Substitutions in a minibinder against an Arthrobacter DUF3516 protein

Target, a DUF3516 domain-containing protein from an unclassified Arthrobacter, possibly one domain of it: EWLGELIRQVDSSLLDEWTRLTTLGPDGLPGTPDVVELPEEPPSVTTNERAFRVMVRNEMFQRVKLFADEQDEALGALDAESGWTADRWAAAMDGYFGDYEDIDDGPQARGLDLLLIEKQPGTWKVRQILKDPDGNNDWGINAQIDLAASDNAGTPVVRIVGVGAP

Starting binder, 85 residues: SEEEEEEEERALEVYANVGGRWLLFILRSEEEAESAMEIIRELFEERLKKAKSEEEREKLLLNMQFALADAELAKEVFEERERRR

In silico complex, binder last:
Amino acid sequence: EWLGELIRQVDSSLLDEWTRLTTLGPDGLPGTPDVVELPEEPPSVTTNERAFRVMVRNEMFQRVKLFADEQDEALGALDAESGWTADRWAAAMDGYFGDYEDIDDGPQARGLDLLLIEKQPGTWKVRQILKDPDGNNDWGINAQIDLAASDNAGTPVVRIVGVGAP
Amino acid sequence: SEEEEEEEERALEVYANVGGRWLLFILRSEEEAESAMEIIRELFEERLKKAKSEEEREKLLLNMQFALADAELAKEVFEERERRR
Repeated sequence: EWLGELIRQVDSSLLDEWTRLTTLGPDGLPGTPDVVELPEEPPSVTTNERAFRVMVRNEMFQRVKLFADEQDEALGALDAESGWTADRWAAAMDGYFGDYEDIDDGPQARGLDLLLIEKQPGTWKVRQILKDPDGNNDWGINAQIDLAASDNAGTPVVRIVGVGAP
Repeated sequence: SEEEEEEEERALEVYANVGGRWLLFILRSEEEAESAMEIIRELFEERLKKAKSEEEREKLLLNMQFALADAELAKEVFEERERRR
């Protein structure tokens, strides 16, 4: 019950050891996962592409959850630098909720088939599909991930291009 | 059989960002996906107790939801594999 705090108070190699002890015990019991702490983030966040892809997925899905909760002010705070202010997000919400009554923001909406990534020089072009109740999957959040800016910031730099159906 | 060995070898990966540290959960069964959700919940709850700002708390909650969602998706993949057996 307190194992997580003890692990946090000690170095990451101890986290791996404590997790391994709870998952593999003397019997090697099945049903518990292997857990590995990844090494400290490299100088360039885009160098570990598997982790960076998850970071991008998280950034896009954060926007899905905010969109589902109709939090146009919070979305504006994230994206005003790329011209996507609260008013612009609100207009997109008016369009979407004019077409559909709801949006899935649960686990099924995080499916890998709902985030399309096209790698281009210096940028990833991404489309996060919004999962509507009719299954049309026509609306999406289109963005470009600026790789150099992401390396400078240590986190994905998302530039919204558009929100809508193609 | 060869199909059973291939499915047993196809682990699913769940990444969790716990307060800026990345953990990788390697899941090989529905039971392991269930255990991962419990471990993820415990790790994040401990960090939430120590969060010093609302921004840190919000980030932890969001990242916990992402990791739990991915573990749930992995569980569904394992359930589908078993159903096809």

All structures and binding effects described here were computed, and none was measured.

The starting binder met the target in two main regions. Its second strand paired, backbone to backbone, with target Asp34, Val36 and Leu38, while its first strand reached toward target Arg50 and Val54 and its second helix covered target Gly31 to Pro33. Its third helix lay against a target surface that included Arg57, Phe61, Lys65, Pro107 and Arg110. A script chose the binder substitutions, and each mutant was built on and compared with the incumbent, the best design so far.

1. Glutamate 5 to phenylalanine altered a first-helix residue with no stable target contact. Predicted binding was essentially unchanged. The new ring found no partner either, probably because the position lay away from the interface.

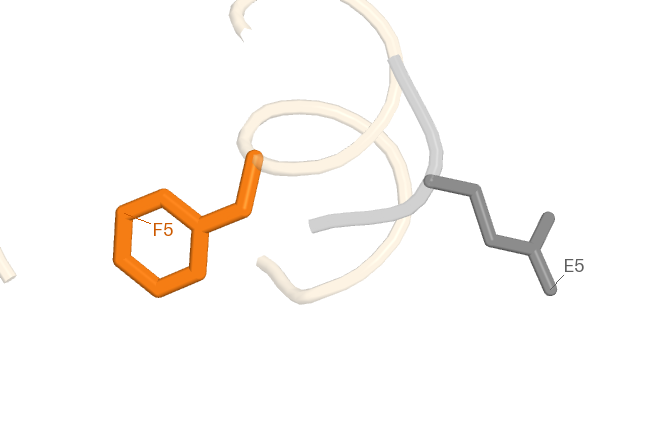
Glutamate 5 to phenylalanine, with the old binder overlaid on the new pose, the old side chain gray and the new one orange; target residues are blue in close-ups, but none is near enough here. In every panel, a dashed line is a polar contact in that particular model; the text counts only contacts that most of the models share.

2. Glutamate 32 to glutamine was combined with glutamate 42 to histidine. Glu32 had rested against target Gly31, Thr32 and Pro33, whereas Glu42 had no regular partner. The pair left predicted binding about where it was. Gln32 kept those contacts and added a hydrogen bond to the backbone of target Thr32, while His42 stayed unengaged. The charge at position 32 therefore seemed dispensable.

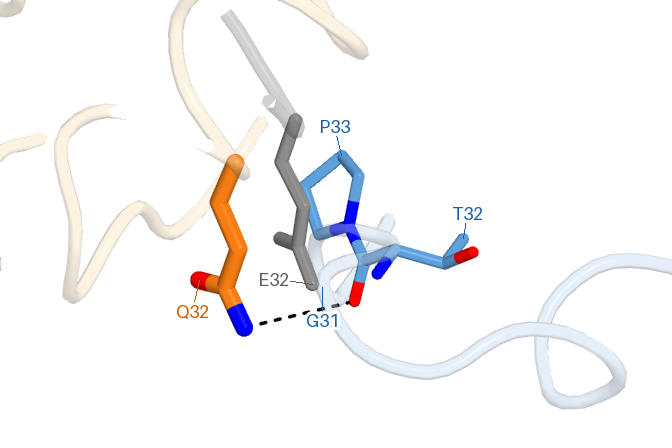
Glutamate 32 to glutamine beside target Gly31, Thr32 and Pro33.

3. Serine 29 to lysine lengthened a loop residue that had made no lasting contact. This was expected neither to help nor to hurt. Lys29 only grazed target Gly31, and a new salt bridge elsewhere, from binder Arg21 to target Asp11, brought no evident gain.

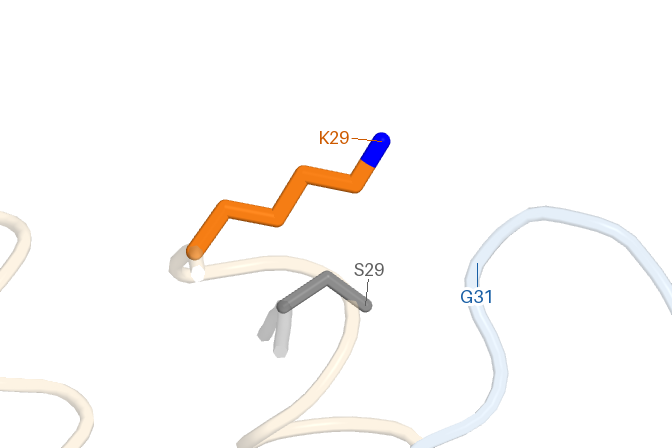
Serine 29 to lysine near target Gly31.

4. Phenylalanine 25 to glutamine replaced a second-strand ring that lay against target Val35. Predicted binding was reduced. Gln25 still met Val35 and also reached target Trp18, but binder Ile39 lost target Pro33 as nearby contacts shifted. A polar amide was probably a poorer fit than the ring for these nonpolar surroundings.

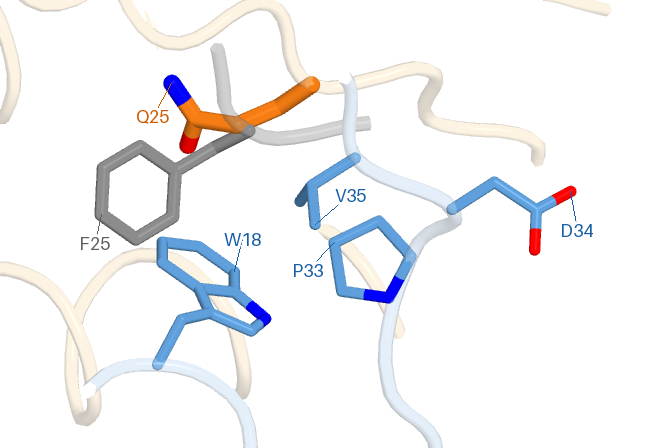
Phenylalanine 25 to glutamine among target Trp18, Pro33, Asp34 and Val35.

5. Phenylalanine 25 to tyrosine came with lysine 59 to glutamate. Phe25 had contacted target Val35, and Lys59 had no steady partner. The mutant was predicted to impair binding severely, and it could not be placed reliably on the target. Burying a hydroxyl may have been costly, consistent with the glutamine result, but the charge reversal at position 59 could also have contributed.

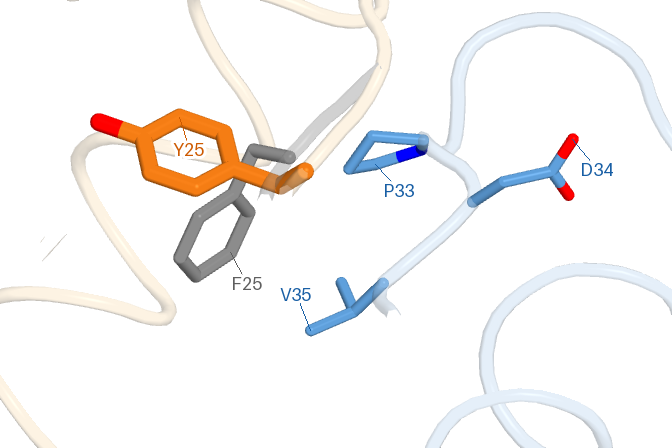
Phenylalanine 25 to tyrosine, overlaid on the earlier design's pose, with target Pro33, Asp34 and Val35.

6. Tyrosine 15 to proline was paired with glutamate 31 to tyrosine. Tyr15 had leaned on target Leu38, Arg50 and Val54, and binder Glu31 on target Gly31. Predicted binding fell sharply, and the binder's placement became uncertain. Proline removes both the aromatic ring and a backbone hydrogen-bond donor from the strand, making it the likelier cause, although neither substitution was tested alone.

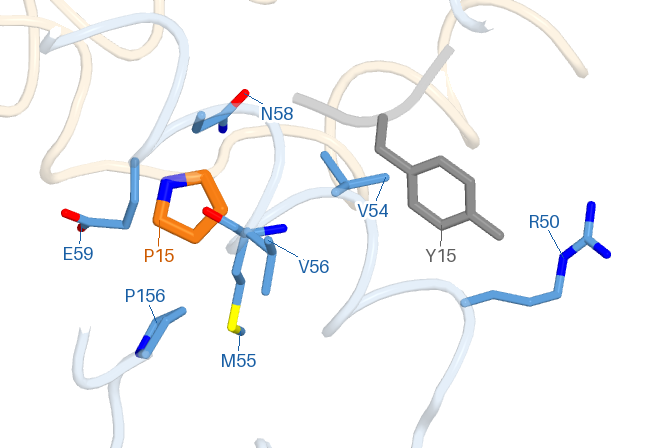
Tyrosine 15 to proline, overlaid on the earlier design's pose, with target residues including Arg50, Val54 and Met55.

7. Glutamate 46 to lysine reversed a second-helix charge that had no consistent target contact. Predicted binding hardly moved. Lys46 brushed target Glu17 without forming a salt bridge, and binder Ser35 lost its hydrogen bond to target Gly31.

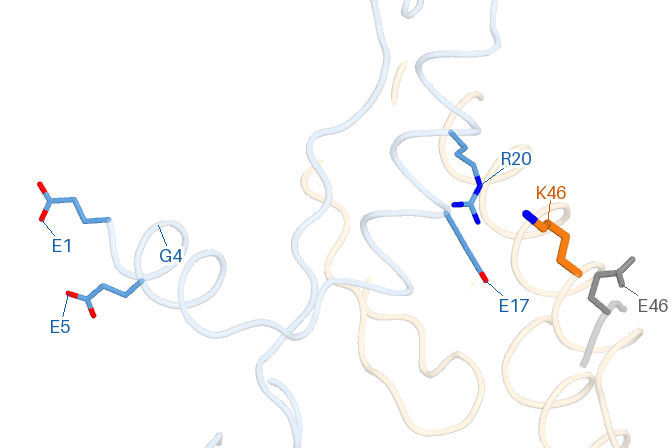
Glutamate 46 to lysine, with target residues including Glu17 and Arg20.

8. Arginine 28 to methionine accompanied leucine 62 to isoleucine. Arg28 had formed a salt bridge with target Asp34, and binder Leu62 had nestled against target Gln62 and Lys65. Together they were expected to hurt binding greatly, and no dependable pose emerged. Methionine cannot make that salt bridge, and beta-branched isoleucine suits a helix less well than leucine, so either could have been responsible.

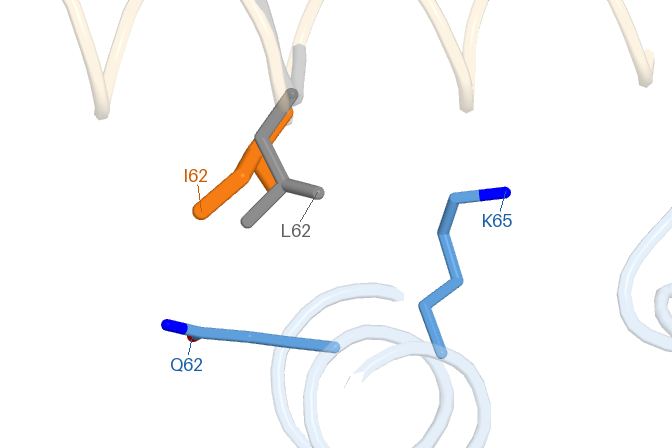
Leucine 62 to isoleucine, overlaid on the earlier design's pose, with target Gln62 and Lys65.

9. Asparagine 63 to aspartate was made with leucine 73 to phenylalanine. Asn63 had only skimmed target Asn58, while Leu73 sat against target Pro107 and Arg110. The mutant was inferior by the score. Asp63 held no contact, Phe73 met target Pro107, Gln108 and Gly111, and binder Ala69 moved from target Pro107 to Arg110. The larger ring may have displaced the helix, though its effect could not be separated from that of the added charge.

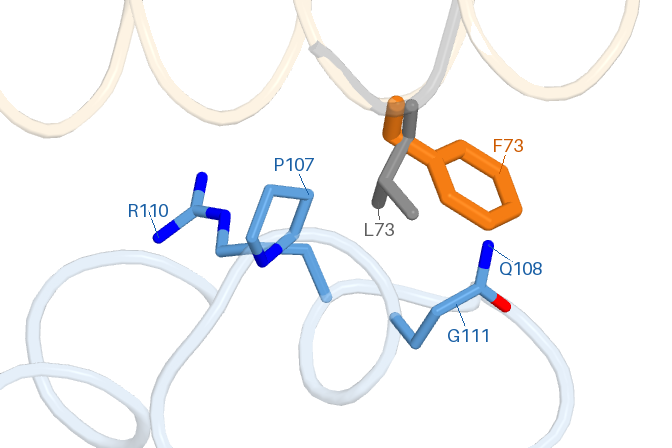
Leucine 73 to phenylalanine against target Pro107, Gln108, Arg110 and Gly111.

10. Glutamate 13 to arginine was joined by glutamate 42 to methionine. Glu13 had made a salt bridge with target Arg50, and Glu42 had been unengaged. The combination was predicted to impair binding. Arg13 now placed a positive charge beside Arg50, and Met42 touched target Trp18 and Thr22. Exchanging attraction for repulsion plausibly outweighed anything the methionine added.

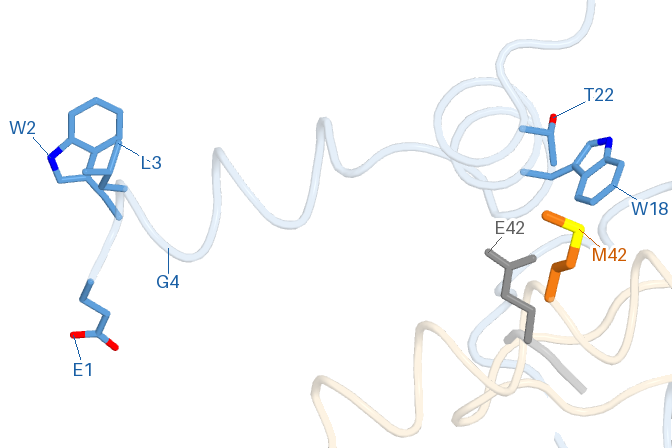
Glutamate 42 to methionine, with target residues including Trp18 and Thr22.

11. Aspartate 70 to glutamine neutralized a third-helix residue that had bridged target Arg57 and Arg110. Predicted binding was greatly reduced, leaving no trustworthy model of the complex. Because this substitution was made alone, the loss belonged to position 70. A neutral, longer amide presumably could not replace a carboxylate held by two arginines.

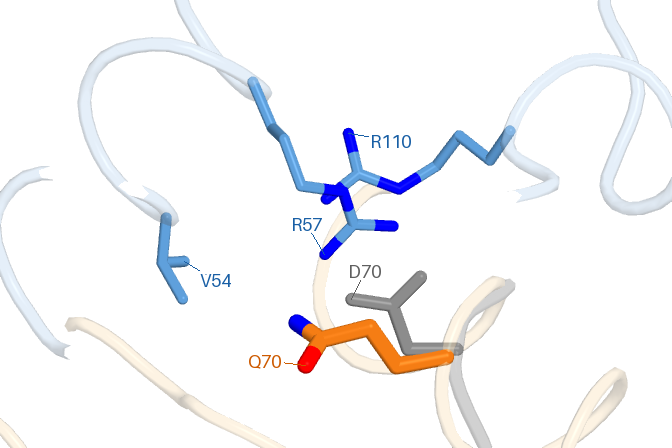
Aspartate 70 to glutamine, overlaid on the earlier design's pose, with target Val54, Arg57 and Arg110.

12. Glutamine 65 to aspartate changed a third-helix residue in faint contact with target Lys65. Predicted binding was improved, and this mutant became the incumbent. Binder Asp65 formed a salt bridge with the lysine, so the gain probably came from turning a marginal contact into a complementary charge pair.

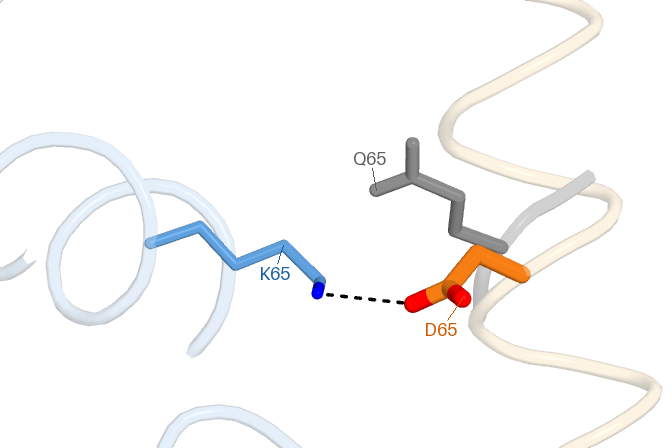
Glutamine 65 to aspartate opposite target Lys65.

13. Leucine 24 to valine and serine 35 to arginine were added to the Asp65 design. Leu24 had shared a backbone hydrogen bond with target Val36, and Ser35 had bonded to the backbone of target Gly31. The pair was expected to help binding, and both substitutions were carried forward. Val24 kept its backbone bond and gained contact with target Leu38, while Arg35 lay against Gly31 in place of the serine's bond. Binder Leu23 also reached target Leu15, and binder Ile26 settled against target Asp34. Valine favors strands and may have tightened the pairing, but neither substitution could be credited alone.

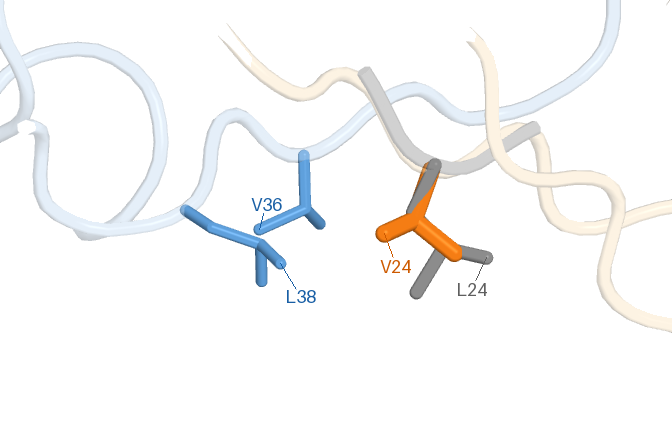
Leucine 24 to valine beside target Val36 and Leu38.

14. Valine 24 to phenylalanine enlarged the residue that bonded to target Val36 and touched target Leu38. Predicted binding dropped, so valine was retained. Phe24 kept the backbone bond and lay against both residues, but binder Tyr15, Leu23 and Ile39 lost target Arg50, Leu15 and Leu24, respectively. Although binder Phe25 and Arg35 picked up target Pro33, the ring seemed too bulky for a site that had accommodated leucine and valine.

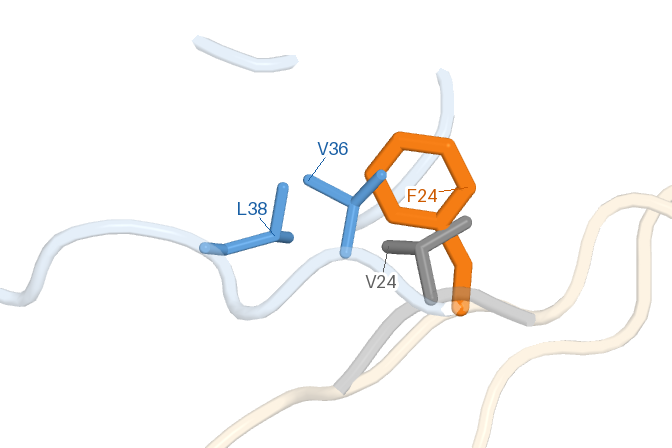
Valine 24 to phenylalanine beside target Val36 and Leu38.

15. Glutamate 2 to phenylalanine and glutamate 5 to phenylalanine replaced two first-helix residues lacking stable contacts. The mutant was about level with the incumbent in predicted binding. Neither ring engaged the target, and a few contacts shifted elsewhere without apparent consequence.

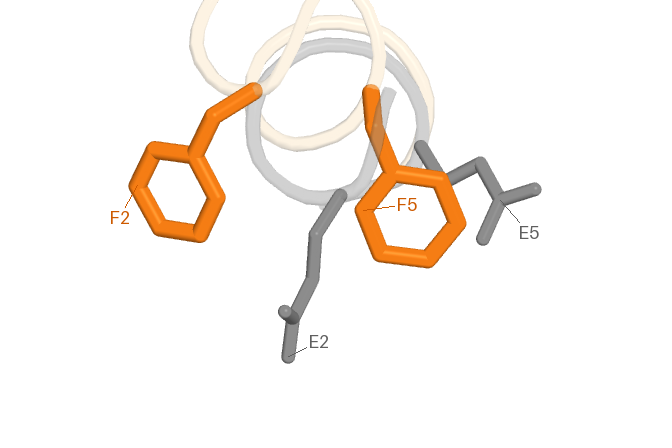
Glutamate 2 to phenylalanine and glutamate 5 to phenylalanine, with the old binder overlaid on the new pose and no target residue near enough to draw.

16. Glutamate 5 to phenylalanine was tried alone on the current incumbent, where Glu5 still had no partner. Predicted binding was again unchanged. Phe5 stayed clear of the target, suggesting that hydrophobic surface offered nothing this far from the site.

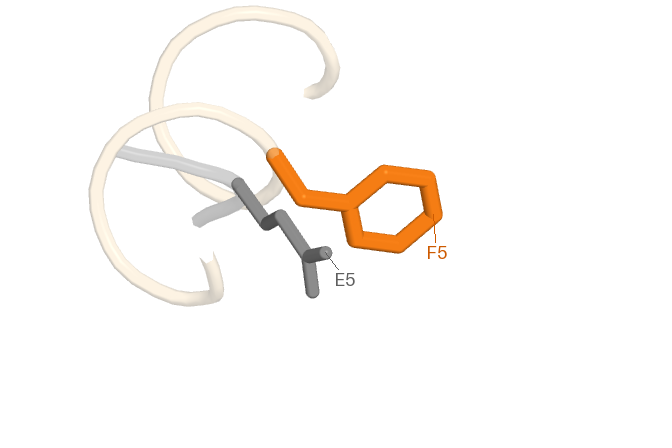
Glutamate 5 to phenylalanine, with no target residue near enough to draw.

The best design overall was mutant 13, carrying glutamine 65 to aspartate, leucine 24 to valine and serine 35 to arginine. Its predicted binding was far better than that of the starting binder, and its interface was modelled with confidence.

Final binder: SEEEEEEEERALEVYANVGGRWLVFILRSEEEAERAMEIIRELFEERLKKAKSEEEREKLLLNMDFALADAELAKEVFEERERRR

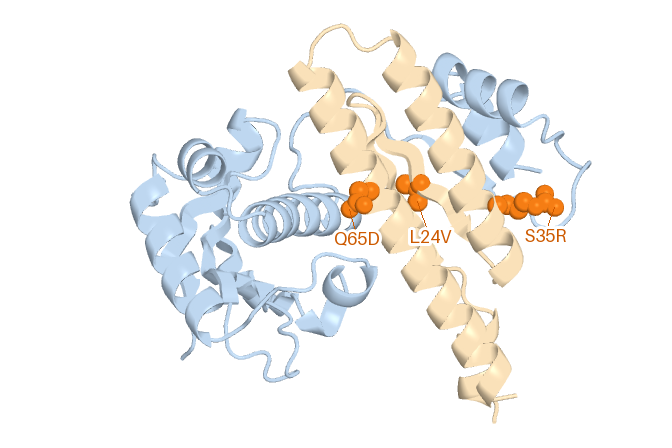
The final complex, with the target pale blue, the binder pale orange and the side chains that differ from the start as orange spheres.

The predictions favored acidic binder residues opposite the target's basic ones: Asp70 against Arg57 and Arg110, Asp65 against Lys65 and, on less direct evidence, Glu13 against Arg50. They also favored a strand paired with target Asp34 to Leu38, with compact valine at binder position 24 and nonpolar phenylalanine at 25. Binder Tyr15, Arg28, Leu62 and Leu73 looked worth keeping, though each was changed only alongside another residue, as was position 35, where arginine was retained. The final model also used binder Trp22 against target Leu38, Val54 and Met55, binder Phe66 against target Phe61 and its neighbors, and binder Arg47 and Lys50 against target Glu17, none of which was varied.

The predictions argued against neutralizing Asp70, putting a polar group at position 25 or enlarging position 24 to a ring. More tentatively, they disfavored proline in the first strand, a positive charge facing target Arg50 and extra bulk at position 73. Substitutions at binder positions 2, 5, 29, 32 and 46 made little predicted difference.